Mutations in a minibinder against a bacterial RNA 2',3'-cyclic phosphodiesterase

A tyrosine, set in a loop between a leucine and an arginine, marks the site addressed here on a bacterial RNA 2',3'-cyclic phosphodiesterase. The binder is a 76-residue miniprotein, and each step makes one mutation in the incumbent, the best design so far. All structures and binding effects described here are computational predictions, not measurements.

Target sequence: MRIFIAALLPQEIKKHIALYLDSIKDRVSGVKWESSEKLHITLKFLGDIKDSKLSKIDDKLTSSTLGKSKIKLRLSNFGGFPSLYRPKILYVGFSESPAIVDLQHTIDSGLQEIGFERDKRKFIPHVTIGRVKSKFKITAPLPIIEEKIFSIETIAVVRSFMDNRGSEYENLSVYQLK

Starting binder sequence: MDEEDAIKVALKAAKEAYNKPYLNADTAVEEDGDYLDVIVLFGVRNGKWLTFKGYKVTTKEEDGKAVVKEIKPLDN

The starting binder meets the target mainly through three strands. Asp26, Ala28 and Glu30 on the first and Ile39 and Leu41 on the second face the target loop from Ser83 to Arg86. The third strand, which includes Trp49, Leu50 and Phe52, runs along target Ile138 to Ile144.

Step 1 is R45K, on the second strand, where the arginine rests against target Ile144. The variant is predicted to bind about as well as the incumbent. Lysine keeps the contact, probably because its hydrocarbon stem serves as well as that of arginine. Arg45 stays.

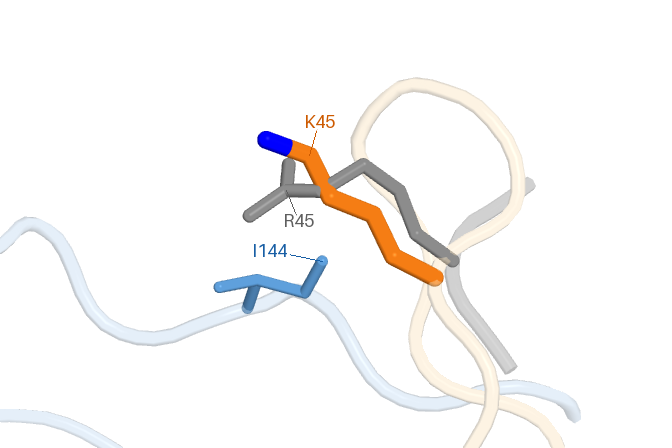
R45K beside target Ile144, with the old side chain in gray, the new one in orange and the target in blue. Only one of the repeated predictions is pictured each time, with dashes for its possible hydrogen bonds; only those that persist from model to model count as bonds in the text.

Step 2 is D26H, on the first strand, where the aspartate lies against target Ser83 and hydrogen bonds to the backbone of target Leu84. Grafting it onto the incumbent loosens the modelled grip. No reliable pose emerges, so the histidine's contacts are unknown, but its ring may be a poor substitute for a compact carboxylate as a hydrogen bond acceptor. The mutation is dropped.

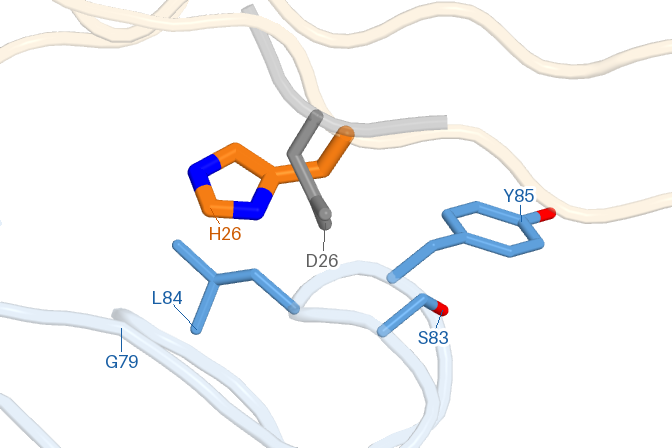
D26H with target Gly79, Ser83, Leu84 and Tyr85.

Step 3, R45Q, returns to the arginine that touches target Ile144. With glutamine, the binder is expected to hold the target about as firmly as before. The contact again persists, which suggests that a positive charge matters little here. The incumbent is unchanged.

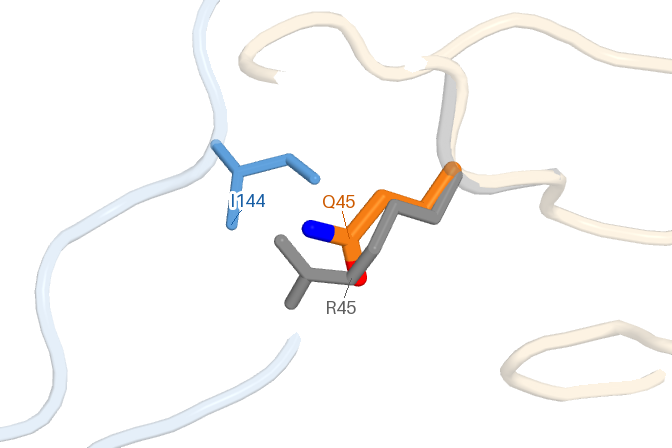
R45Q beside target Ile144.

Step 4, D26R, replaces the aspartate that engages target Ser83 and the Leu84 backbone. The prediction is a far worse binder. The pose is too uncertain to assign contacts, although a long cationic donor is unlikely to reproduce the hydrogen bond of a short anionic acceptor. Asp26 is retained.

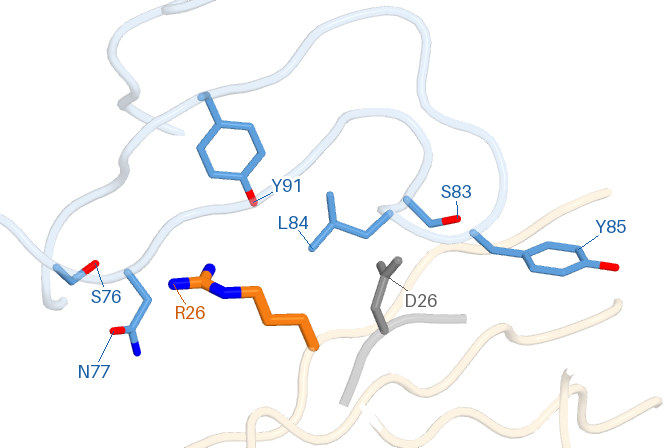
D26R with target Ser76, Asn77, Ser83, Leu84, Tyr85 and Tyr91.

Step 5 is A28Y, on the first strand, where the alanine touches only target Tyr85. In the model, it leaves the binder binding far more tightly. The new tyrosine lies against target Pro82, Ser83, Tyr85 and Arg86, and binder Asp26 gains a hydrogen bond to Ser83. Binder Leu41 loses contact with target Tyr85, as does binder Thr51 with target Pro141. The broad ring probably more than repays these losses by covering loop surface that a methyl group cannot reach. This variant becomes the incumbent.

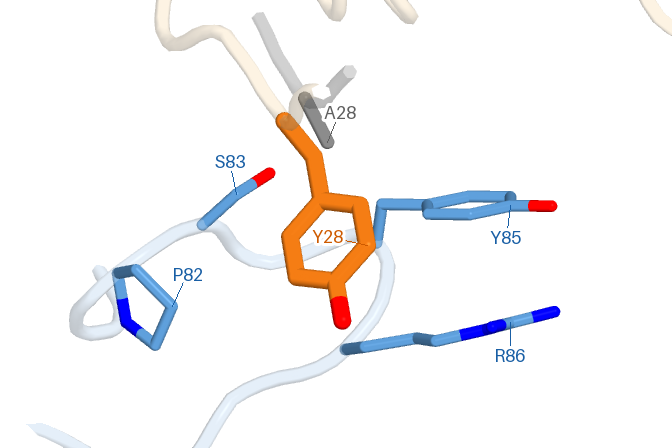
A28Y with target Pro82, Ser83, Tyr85 and Arg86.

Step 6 is N24R, at a first-strand asparagine that only grazes target Asn77 and Phe78. The variant shows a loss of predicted affinity. Yet the arginine hydrogen bonds to target Tyr91 and the Phe78 backbone, and binder Thr51 regains target Pro141. These contacts do not explain the loss; the cost of ordering and desolvating a flexible, charged side chain may exceed their return. Asn24 stays.

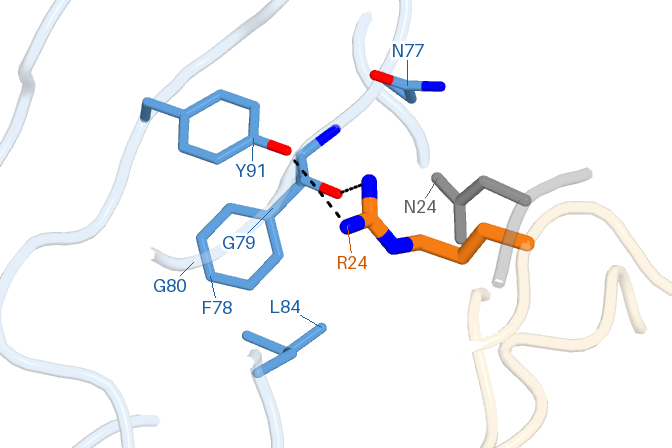
N24R with target Asn77, Phe78, Gly79, Gly80, Leu84 and Tyr91.

Step 7 is I39L, on the second strand, where the isoleucine sits against target Tyr85. Adding it to the incumbent greatly loosens the computed grip. Leucine still touches Tyr85, so the contacts alone do not account for so large an effect. The beta-branched isoleucine may support the strand better or fit the ring more closely. The mutation is discarded.

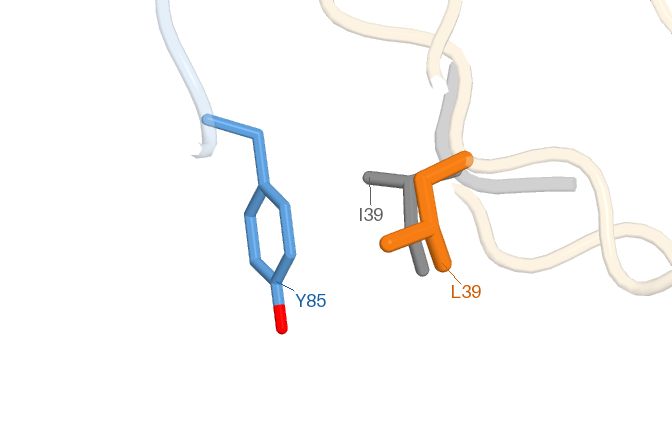
I39L beside target Tyr85.

Step 8 is G43S, at a second-strand glycine with no persistent contact with the target. With serine, the binder is predicted to hold the target more firmly. The new side chain merely brushes target Leu84, which seems too little to explain the gain. Replacing a flexible glycine may instead steady the strand. G43S joins A28Y in the incumbent.

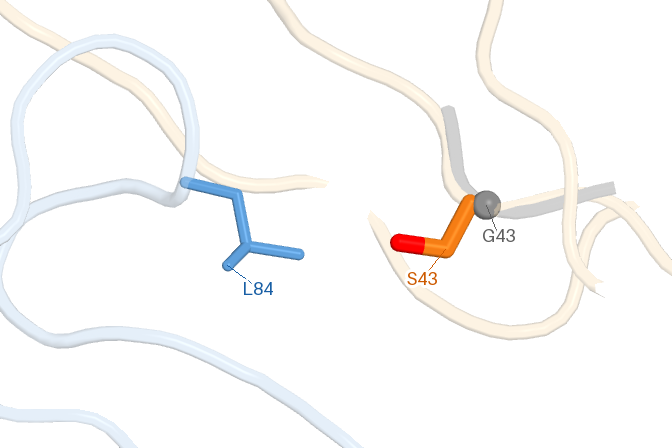
G43S beside target Leu84.

Step 9 is D26P, at the aspartate that now hydrogen bonds to both target Ser83 and the Leu84 backbone. The computed result is a much worse binder. Proline makes no lasting contact with the target. Its side chain can form neither bond and it lacks a backbone amide hydrogen, so it probably removes a polar anchor and may also distort the strand. The incumbent stands.

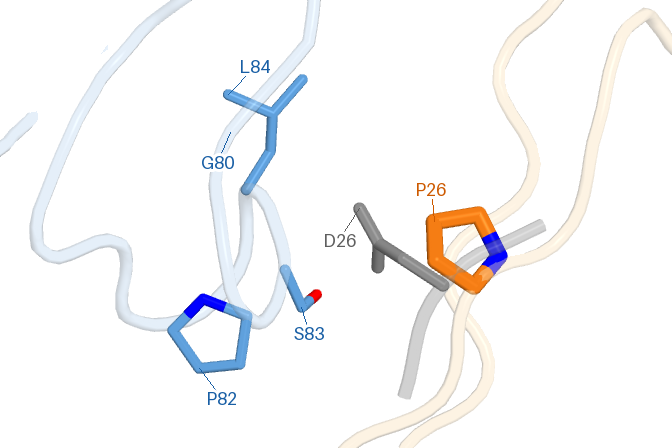
D26P with target Gly80, Pro82, Ser83 and Leu84.

Step 10, Y28K, replaces the tyrosine that spans target Pro82, Ser83, Tyr85 and Arg86. It is expected to leave the binder binding far less tightly. Lysine only skims Pro82 and Ser83 and gives up the rest. Taken with the original alanine, this suggests that the position rewards a broad, flat surface, which length alone does not supply. Tyr28 is kept.

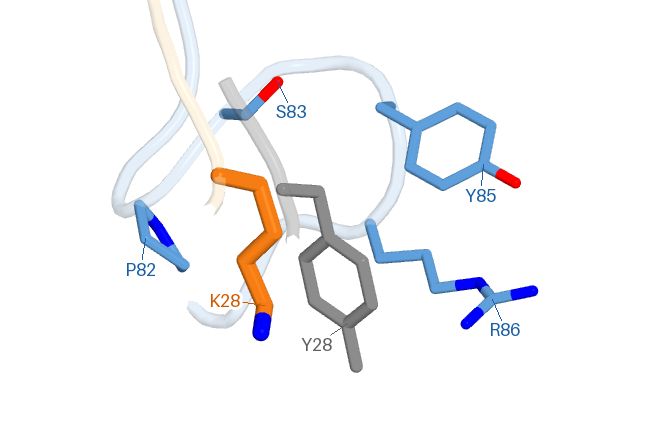
Y28K with target Pro82, Ser83, Tyr85 and Arg86.

Step 11 is L50M, on the third strand, where the leucine nestles among target Phe78, Leu142 and Ile144 and shares a backbone hydrogen bond with Leu142. Predicted affinity is roughly at parity with the incumbent. Methionine keeps that bond and the packing against Phe78 and Leu142, though not Ile144. A flexible hydrophobic chain of similar size appears to be adequate, but it offers no clear advantage and Leu50 stays.

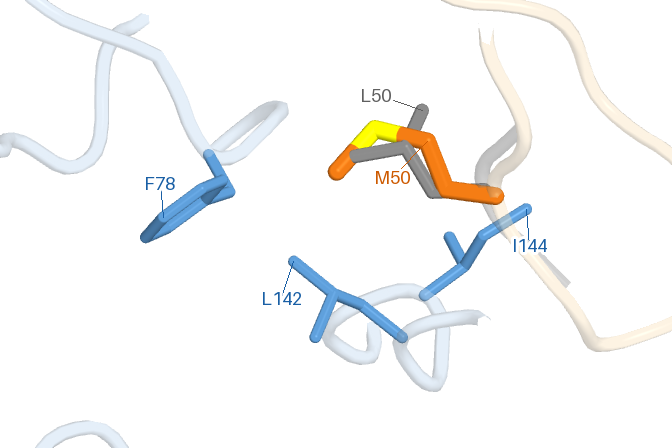
L50M with target Phe78, Leu142 and Ile144.

Step 12, D26Y, exchanges the aspartate bonded to target Ser83 and Leu84 for a tyrosine. Placing it in the incumbent sharply weakens the modelled grip. The tyrosine touches target Gly79, Ser83 and Leu84 and hydrogen bonds to the Phe78 backbone, while binder Thr27 gains a backbone hydrogen bond to Ser83. However, the aspartate's own bonds are gone and binder Tyr28 loses target Pro82. The ring probably shifts how the strand sits on the loop, and the mutation is not kept.

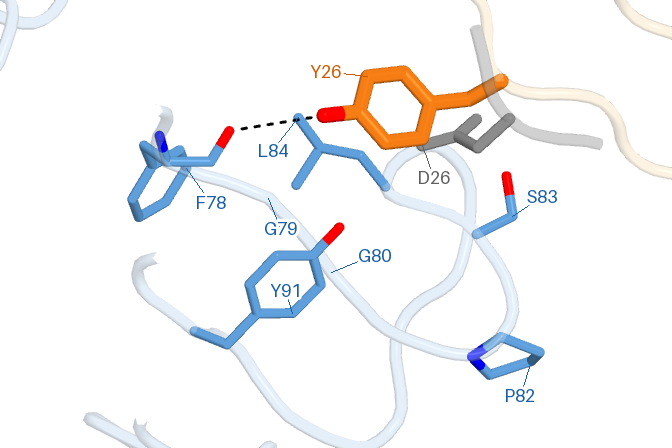
D26Y with target Phe78, Gly79, Gly80, Pro82, Ser83, Leu84 and Tyr91.

Step 13 is D26F, at the same hydrogen bonding partner of target Ser83 and Leu84. With phenylalanine, the binder is computed to hold the target less firmly. The ring contacts target Gly79 and Leu84; again binder Thr27 gains a backbone bond to Ser83 and binder Tyr28 parts from target Pro82. Losing the aspartate's bonds is a plausible cause common to all the replacements here, though the contacts do not show why tyrosine costs more than phenylalanine. Asp26 remains.

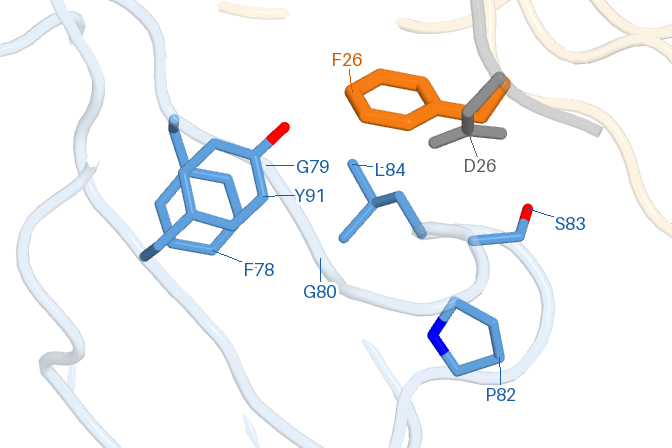
D26F with target Phe78, Gly79, Gly80, Pro82, Ser83, Leu84 and Tyr91.

Step 14, L50F, alters the leucine seated against target Phe78, Leu142 and Ile144. The model returns a worse binder. Phenylalanine retains these partners and the backbone bond and adds target Pro143, so no lost contact explains the result. The larger, rigid ring may fit the patch less comfortably. Leu50 is retained.

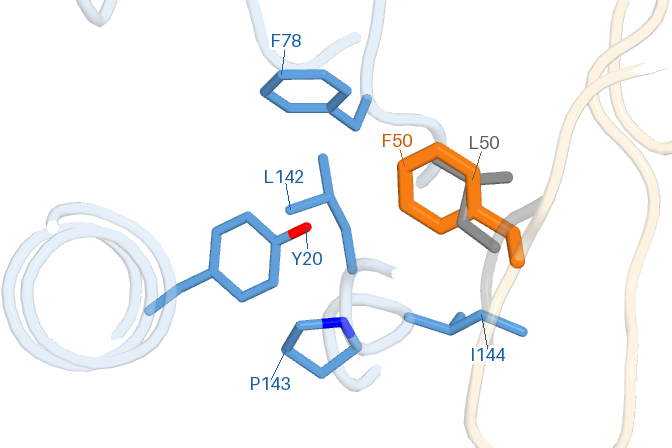
L50F with target Tyr20, Phe78, Leu142, Pro143 and Ile144.

Step 15 is L50S, again at the leucine that meets target Phe78, Leu142 and Ile144. By prediction, it leaves the binder binding less tightly. Serine keeps the backbone bond and the Ile144 contact and adds a hydrogen bond to the Leu142 backbone, while binder Leu23 also comes to touch Ile144. Packing against Phe78 and Leu142 is lost, however, and the polar bond apparently cannot make up for it. The mutation is set aside.

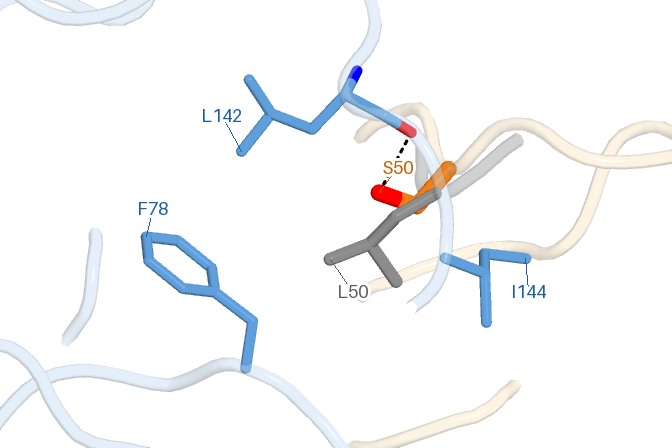
L50S with target Phe78, Leu142 and Ile144.

The best design overall carries A28Y and G43S. It is predicted to bind far better than the starting design, and its interface is modelled with confidence.

Final binder sequence: MDEEDAIKVALKAAKEAYNKPYLNADTYVEEDGDYLDVIVLFSVRNGKWLTFKGYKVTTKEEDGKAVVKEIKPLDN

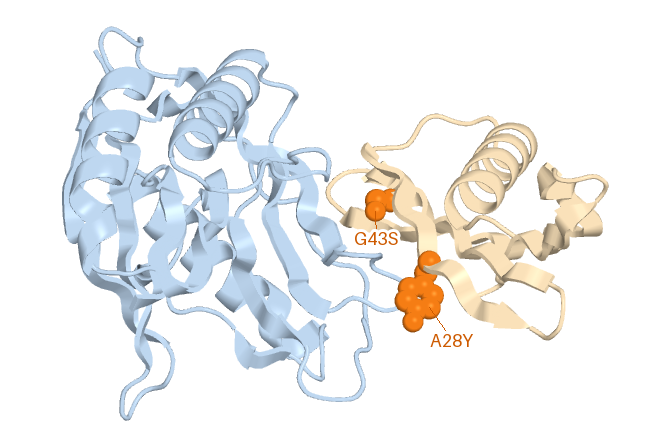
The final complex, with the target in pale blue, the binder in pale orange and the side chains introduced by A28Y and G43S as orange spheres.

The predictions favor a binder that engages two stretches of this target. Against target Pro82 to Arg86, they favor a broad aromatic side chain, tyrosine, at binder position 28, a compact hydrogen bonding aspartate at 26, and isoleucine at 39 beside target Tyr85. Binder Glu30 adds a salt bridge to target Arg86, and binder Leu41 and Leu74 add nonpolar contacts with the loop, although these were not varied. Against target Ile138 to Ile144, the binder pairs its backbone through Lys48 and Leu50, and position 50 is best served by a medium-sized hydrophobic side chain, leucine or methionine. Binder Trp49, also unvaried, covers target Arg27 and Pro141 to Pro143, while binder Phe52 bridges target Leu84 and Ile138. Serine is preferred to glycine at binder position 43, and position 45 accepts arginine, lysine or glutamine.

The predictions disfavor replacing binder Asp26, and they disfavor arginine at 24, alanine or lysine at 28, leucine at 39, and phenylalanine or serine at 50. Added contacts do not by themselves raise predicted affinity: a larger side chain helps here when it covers more of the target while leaving the existing hydrogen bonds in place.